The target is a DUF2007 domain-containing protein from Flammeovirgaceae.

Target sequence: MAQSNWEKVFASDQLYQAEIVKETLNERGINAVVLDKRDSSYNAFGYREVYVDKSVAEQATLIIKQDVQFE

Starting minibinder sequence: NEEEDEGENISLPREQVELLRILGEAIEASKEKGAEEDAREIRGIRRLLIRRPSRKQARVARRVFKIFFGKVTDQRIKSLLSRAIKVFEKILQ

This is the structural model for those sequences.
Amino acid sequence: MAQSNWEKVFASDQLYQAEIVKETLNERGINAVVLDKRDSSYNAFGYREVYVDKSVAEQATLIIKQDVQFE
Amino acid sequence: NEEEDEGENISLPREQVELLRILGEAIEASKEKGAEEDAREIRGIRRLLIRRPSRKQARVARRVFKIFFGKVTDQRIKSLLSRAIKVFEKILQ
């Protein structure tokens, strides 16, 4: 059930920041998913993590540091 | 203090100005209901939009507000979110 080849590259307390990261990575050809691992209930906002395939995790981290702006 | 410069001589699309007003109302309505996480997230998105957002930022904001709309039960807030989504659709045309 767990994805052994997925790696977390970003985390935020705000959903929109995680979604911007996902969109930025997608623009660069990296498939990224946004997950909420805190609990099983509905959470409209709040904490999210962004995962990519392990093979591109270092590239994704660099892109996030260099290209992602939230303001 | 520089707040007198930010609204007076800036030409903003009519839709963007309306959107910022709608989001301000949604922030206050969320706070009145004790939904502080919601208010904080809407405020973050509103701040993003003040500085002429990119199309990526607008697409993300629209997607996030559709998620909000599906989860929120207060009818005042749902109405405000629906209006905001419609403005995002116009901006993204």
């Amino acid at each position: 059930m767990a994805q052994s080849n997925w790696e977390k590259v970003f985390a935020s307390d705000q959903l929109y920041q995680a979604e911007i990261v996902k969109e930025t990575l997608n623009e660069r050809g990296i498939n990224a998913v946004v997950l909420d691992k805190r609990d099983s209930s509905y959470n409209a906002f709040g904490y999210r993590e962004v995962y990519v395939d392990k093979s591109v995790a270092e590239q994704a981290t660099l892109i996030i540091k260099q290209d992602v702006q939230f303001e | 203090n520089e707040e007198e410069d930010e609204g007076e001589n800036i030409s903003l699309p009519r839709e963007q100005v309306e959107l910022l007003r709608i989001l301000g109302e949604a922030i206050e309505a969320s706070k009145e209901k004790g939904a502080e996480e919601d208010a904080r997230e809407i405020r973050g998105i509103r701040r993003l939009l003040i500085r002429r957002p990119s199309r990526k930022q607008a697409r993300v904001a629209r997607r996030v507000f559709k998620i909000f709309f599906g989860k929120v039960t207060d009818q005042r807030i749902k109405s405000l979110l629906s209006r905001a989504i419609k403005v995002f659709e116009k901006i993204l045309q």

Every structure and reported effect rests on computational prediction, not on measurement.

## Mutant 1: I45W

As long as I45W is included, the binder is predicted to underperform the starting design, which remains the baseline. Ile45, on binder helix 2, rests against target Tyr16, whereas the tryptophan mutant cannot be placed reliably on the target. The indole may be too large for this space, though there are no dependable new contacts to confirm it.

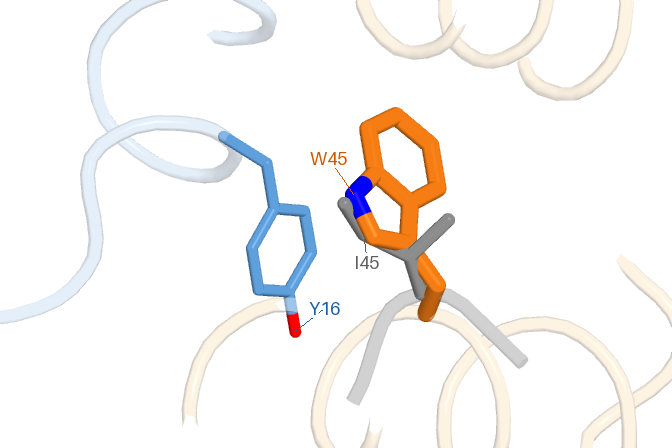
I45W beside target Tyr16, with the old side chain in gray, the new one in orange and the target in blue. Here and below, any dashes link polar atoms that lie close in one sampled model; the text counts only contacts that most of the models share.

## Mutant 2: R59F and V60R

What R59F and V60R together do to predicted binding is essentially nothing, and the baseline stays. On binder helix 3, Phe59 gives up the salt bridges from Arg59 to target Glu23 and Glu27. Arg60 keeps the valine's contacts with target Ile20 and Glu23, leaves Glu19, and adds a hydrogen bond to Thr24 and a salt bridge to Glu27. The binder also shifts, trading some helix 2 packing for salt bridges to target Asp13 and Arg48, so gains and losses plausibly cancel.

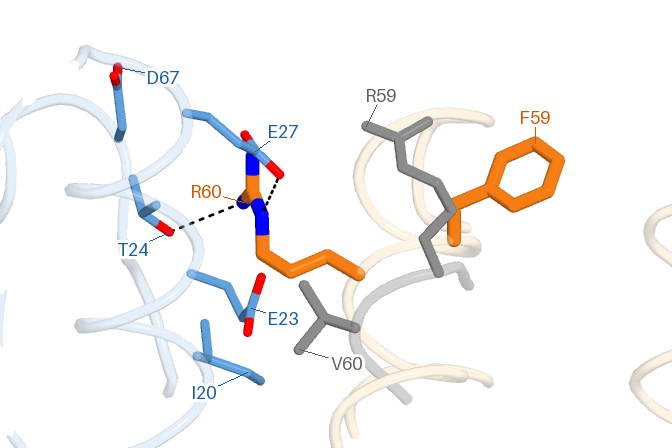
V60R and R59F near target Ile20, Glu23, Thr24 and Glu27, with the old binder laid onto the new pose.

## Mutant 3: D38P

In the D38P mutant, the modelled bond with the target is stronger than in the baseline, and the mutation is carried forward. Aspartate and proline both touch target Phe45 from helix 2. Nearby, binder Glu37 takes over from Glu41 against Phe45, and binder Arg40 reaches target Gln14. A nonpolar ring may be a better neighbor for phenylalanine than a carboxylate, or proline may adjust the local backbone favorably.

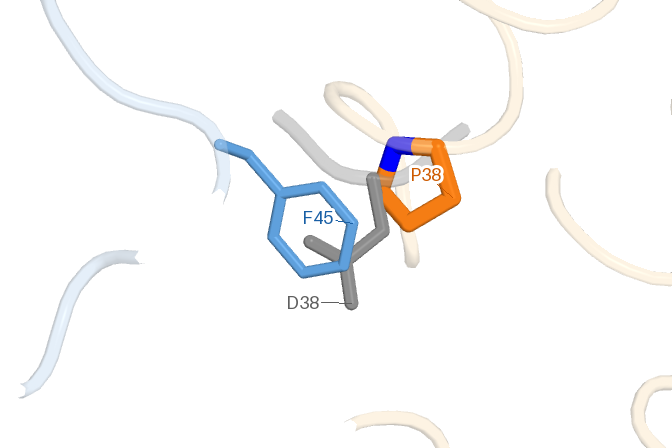
D38P beside target Phe45.

## Mutant 4: K56L and K86A

The mutant with K56L and K86A should, by prediction, bind more tightly than the baseline, which it replaces. On helix 3, Leu56 still lies against target Glu23 and Glu27 but lacks the lysine's hydrogen bond to Thr24 and salt bridge to Glu27. Binder Arg40 gains a salt bridge to target Asp13, while binder Arg59 loses one to Glu23. Position 86, on helix 4, has no lasting target contact in either form. Leucine is thus the likelier contributor, but the two mutations are not tested separately.

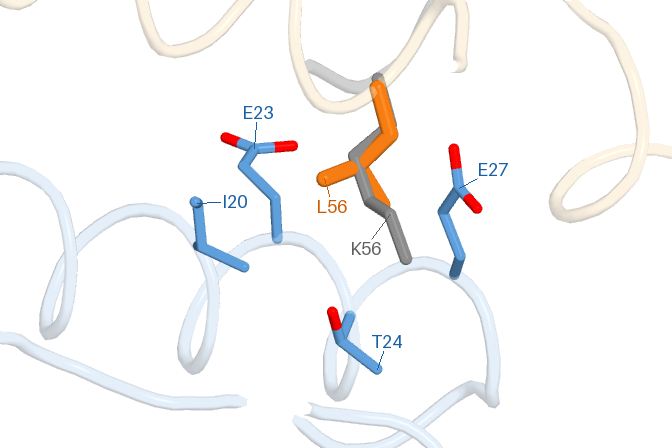
K56L with target Ile20, Glu23, Thr24 and Glu27.

## Mutant 5: L56Y

Mutant L56Y behaves as a compromised binder in the prediction, so the baseline keeps leucine. Tyr56 preserves the packing against target Glu23 and Glu27 and adds a hydrogen bond to Thr24, and binder Arg59 regains its salt bridge to Glu23. These contacts do not explain the decline, though the rigid ring may fit the target helix less comfortably than leucine.

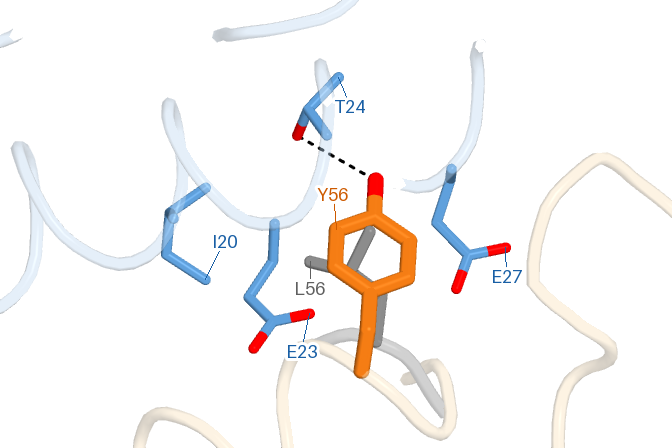
L56Y with target Ile20, Glu23, Thr24 and Glu27.

## Mutant 6: E3Y and E41M

With E3Y and E41M included, the binder is expected to fall far below the baseline, and neither is kept. Binder position 3 lies in a loop and does not settle on the target before or after. Glu41, on helix 2, fits against target Gln14, Leu15 and Tyr16 and hydrogen bonds to the backbone of the last two. Met41 retains only the Tyr16 packing, and the binder shifts, pulling its Pro38 off target Phe45 and its Arg40 off Asp13 and Gln14. This suggests that the carboxylate holds helix 2 in register.

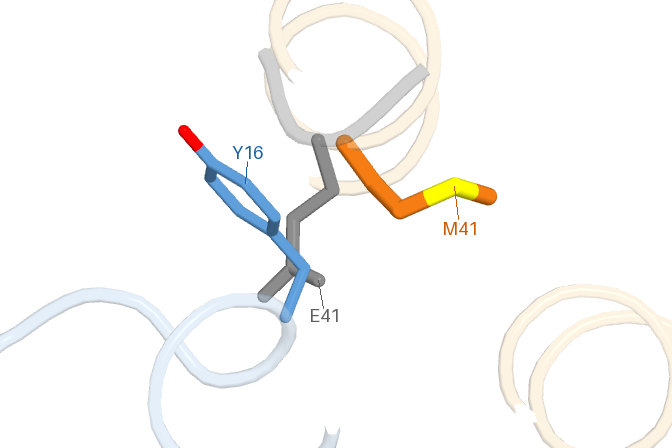
E41M beside target Tyr16, with the old binder laid onto the new pose.

## Mutant 7: F68L

The effect of F68L on computed binding is negligible, and the baseline is unchanged. Phe68, on binder helix 3, touches target Phe45, while leucine finds no consistent partner. Binder Arg40 also leaves target Gln14. The contact between the two aromatic rings therefore appears dispensable.

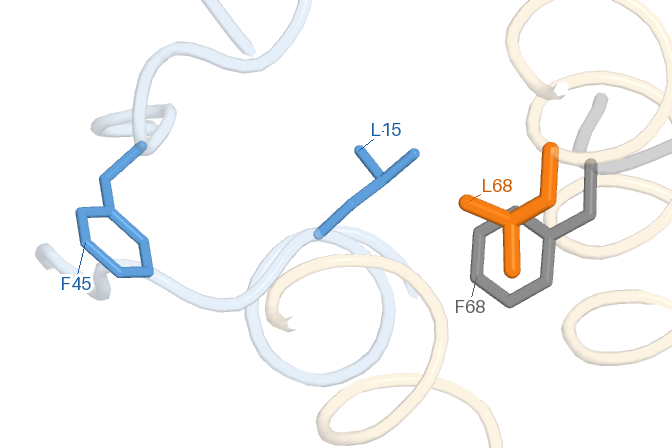
F68L near target Leu15 and Phe45.

## Mutant 8: E41S

In the E41S mutant, predicted binding is weaker than in the baseline, so glutamate stays. Serine only grazes target Gln14 and Tyr16, and the hydrogen bonds to the Leu15 and Tyr16 backbone disappear, as does the contact of binder Arg40 with Gln14. Polarity alone seems insufficient. Backbone NH groups at the start of a helix suit a negatively charged acceptor, and serine has neither glutamate's charge nor its reach.

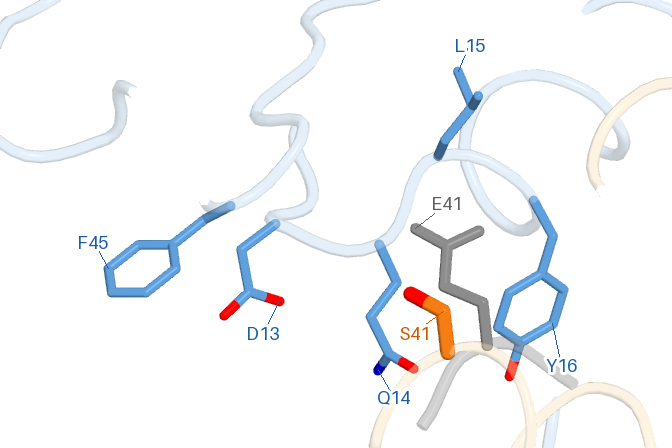
E41S with target Asp13, Gln14, Leu15, Tyr16 and Phe45.

## Mutant 9: L56Y and R63K

The mutant combining L56Y and R63K is expected to bind less tightly than the baseline and is set aside. Tyr56 now meets target Ile20 and Glu23 and leaves Glu27. Further along helix 3, Arg63 forms salt bridges to both target Glu19 and Glu23, but lysine holds only Glu19 and remains near the positive target Lys22. New packing elsewhere, including binder Leu48 and Gln57 against target Ile20, does not compensate. Since L56Y is unfavorable alone, any cost of R63K is uncertain.

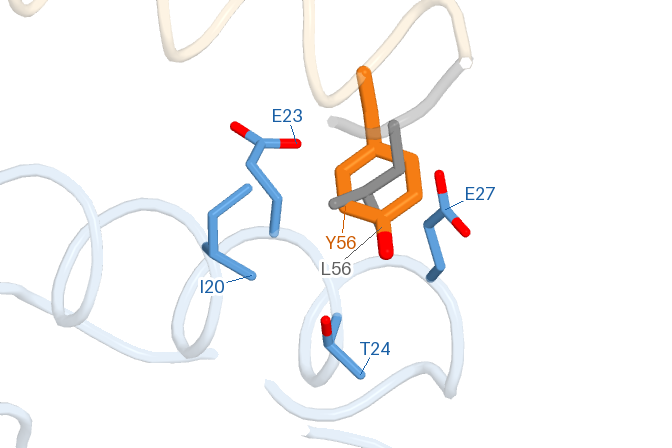
L56Y near target Ile20, Glu23, Thr24 and Glu27.

## Mutant 10: F68V and V72Y

The mutant carrying F68V and V72Y is modelled as a poorer binder than the baseline and is dropped. Val68 maintains the contact with target Phe45. In the following binder loop, Val72 brushes that same ring, whereas Tyr72 has no stable contact. Binder Lys71 gains a contact with Phe45, and binder Val64 loses one with target Glu19. These small changes neither explain the result clearly nor single out one mutation.

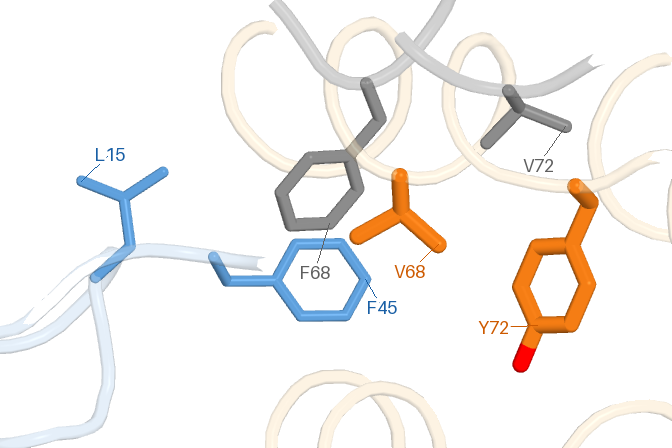
F68V and V72Y near target Leu15 and Phe45.

## Mutant 11: E41R

As long as E41R is present, the binder is predicted to trail the baseline by a wide margin, and the mutation is rejected. Where Glu41 bonds to the backbone of target Leu15 and Tyr16, arginine yields no trustworthy bound arrangement at all. A longer, positive hydrogen bond donor is probably a poor match for a site that offers donors of its own.

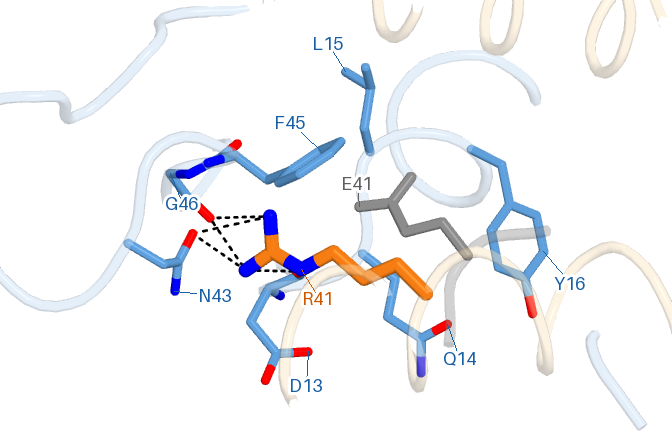
E41R with target Asp13, Gln14, Leu15, Tyr16, Asn43, Phe45 and Gly46.

## Mutant 12: Q57I

What Q57I does to predicted binding is improve it, and this mutant becomes the baseline. Gln57, on helix 3, has no persistent partner, but isoleucine settles against target Ile20. Binder Arg52 also gains packing with target Gln69, and binder Arg59 recovers its salt bridge to target Glu23. The likely benefit is fuller nonpolar cover for Ile20, which binder Leu56 and Val60 also touch.

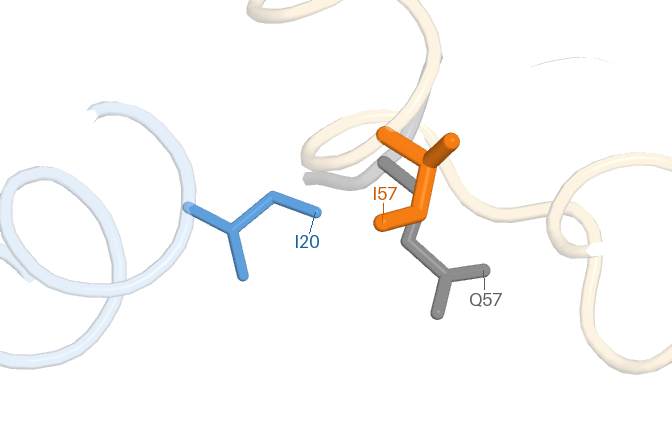
Q57I beside target Ile20.

## Mutant 13: E41Y and L48V

With E41Y and L48V, the computed bond with the target is far weaker than in the baseline, and both are discarded. Tyr41 lies against target Gln14 and Phe45 and hydrogen bonds to the Phe45 backbone, abandoning Leu15 and Tyr16. Also on helix 2, Leu48 sits against target Tyr16 and Phe70, which the shorter valine scarcely reaches. Binder Val64 loses target Leu15 as well. The other results at position 41 implicate E41Y, although L48V may add to the loss.

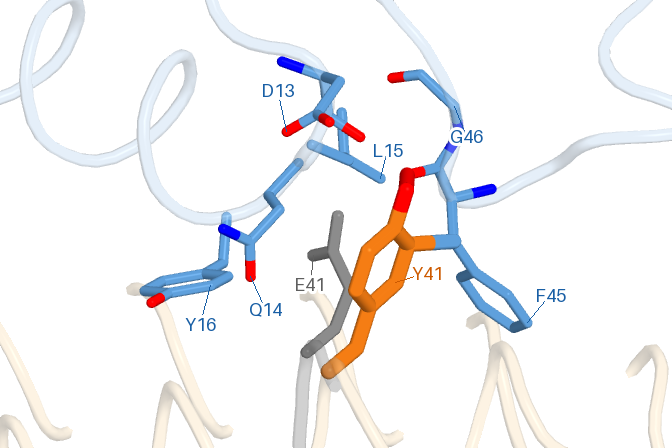
E41Y with target Asp13, Gln14, Leu15, Tyr16, Phe45 and Gly46.

## Mutant 14: R52H and K71E

The mutant with R52H and K71E is expected to bind about as well as the baseline, which is retained. In a binder loop, Arg52 hydrogen bonds to the backbone of target Gln69 and Glu71, and histidine lets go of both. On helix 3, K71E removes a positive charge near target Arg38 and adds packing with target Phe45. The two effects may offset each other, or both may be small.

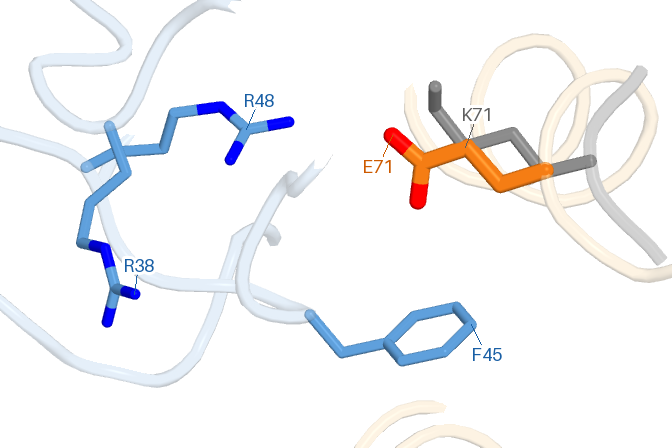
K71E near target Arg38, Phe45 and Arg48.

## Mutant 15: R51E and L56Y

The mutant pairing R51E with L56Y behaves in the prediction as a severely compromised binder, leaving the baseline in place. Arg51, on helix 2, rests on target Glu71 and hydrogen bonds to its backbone, while Glu51 does neither, and binder Arg52 loses its packing with target Gln69. Tyr56 exchanges the leucine's contact with target Ile20 for a hydrogen bond to Thr24. The drop exceeds that of L56Y alone on an earlier baseline, suggesting added repulsion between Glu51 and the target's acidic end.

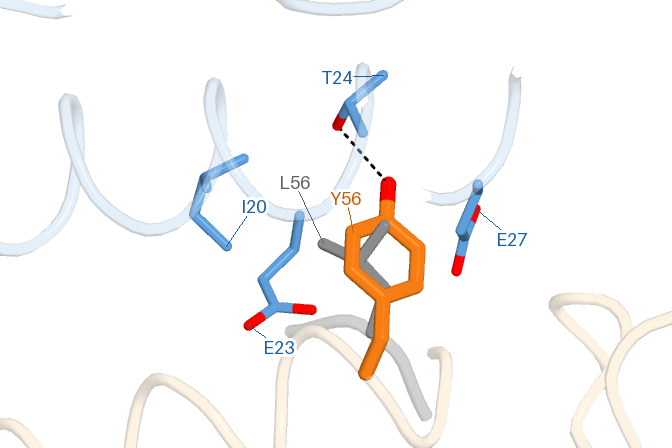
L56Y alongside target Ile20, Glu23, Thr24 and Glu27.

## Mutant 16: L56N

With L56N included, the binder is predicted to underperform the baseline, so leucine is kept. Leu56 spans target Ile20, Glu23 and Glu27. Asparagine touches Glu23 and hydrogen bonds to Glu27, but loses Ile20. As with lysine and tyrosine, a polar bond here seems to be worth less than a well-fitting aliphatic side chain.

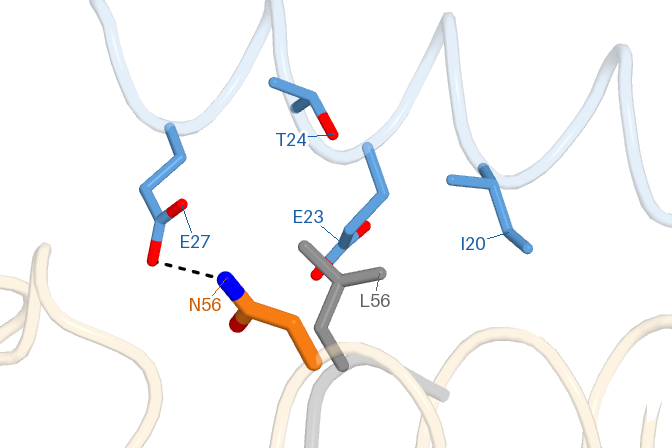
L56N with target Ile20, Glu23, Thr24 and Glu27.

## Mutant 17: R51V and V60T

The joint effect of R51V and V60T is to reduce modelled binding, and the baseline stands. Val51 loses the arginine's hold on target Glu71, although binder Arg47 now touches that residue. On helix 3, Val60 nestles among target Tyr16, Glu19, Ile20 and Glu23, while threonine keeps only Glu19 and Ile20. Either the lost positive charge or a hydroxyl in a closely packed spot could be responsible.

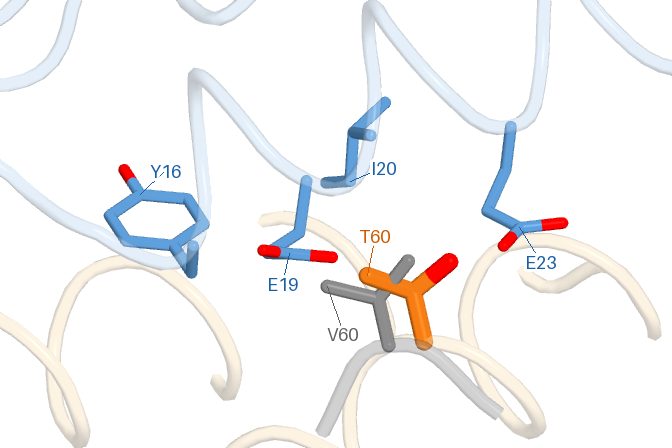
V60T with target Tyr16, Glu19, Ile20 and Glu23.

## Mutant 18: R51K

In the R51K mutant, the predicted bond with the target is about as strong as in the baseline, which keeps arginine. Lys51 still lies against target Glu71 but makes no hydrogen bond to its backbone. Together with the glutamate and valine mutants, this suggests that a long, positive side chain matters more than that particular bond.

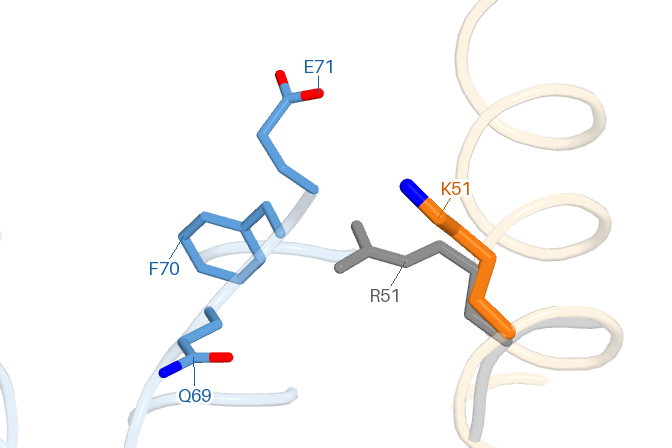
R51K near target Gln69, Phe70 and Glu71.

## The final design

The best design overall is mutant 12, which carries D38P, K56L, Q57I and K86A. It is predicted to bind far better than the starting design, and its interface is modelled with confidence.

Final sequence: NEEEDEGENISLPREQVELLRILGEAIEASKEKGAEEPAREIRGIRRLLIRRPSRLIARVARRVFKIFFGKVTDQRIKSLLSRAIAVFEKILQ

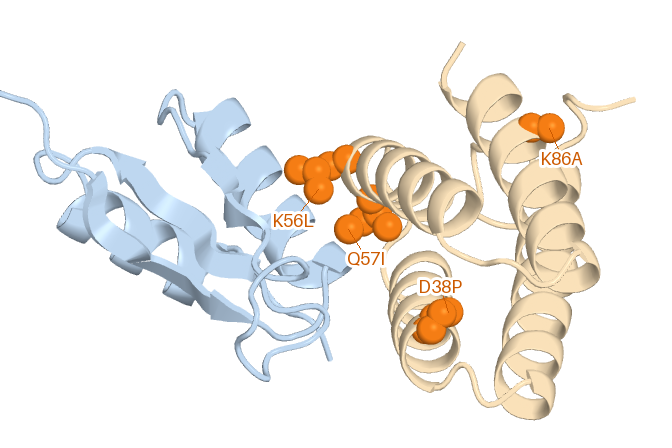
The whole final complex, with the target in pale blue, the binder in pale orange and the side chains that differ from the start as orange spheres.

## What this target wants from a binder

The predictions most clearly favor glutamate at binder position 41, where it accepts hydrogen bonds from the backbone of target Leu15 and Tyr16. Serine and arginine fare worse alone, as do methionine and tyrosine in paired mutants.

They also favor moderately sized aliphatic side chains over target Leu15, Tyr16 and Ile20. Binder Ile45 and Leu48 cover Tyr16, binder Leu56, Ile57 and Val60 surround Ile20, and binder Val64 and Ile67, neither of them varied, meet Leu15. At binder position 38, proline is preferred to aspartate.

Around this patch, the favored design sets positive side chains against acidic ones: binder Arg40 with target Asp13, binder Arg59 and Arg63 with target Glu19, Glu23 and Glu27, and arginine or lysine at binder position 51 with target Glu71. Binder position 68 tolerates leucine, and positions 52 and 71 tolerate the one paired change tried.

The predictions argue against replacing binder Glu41, against tryptophan at position 45, against tyrosine or asparagine at 56 and, less directly, against an acid at 51. An extra hydrogen bond at position 56 does not appear to repay the loss of leucine's fit.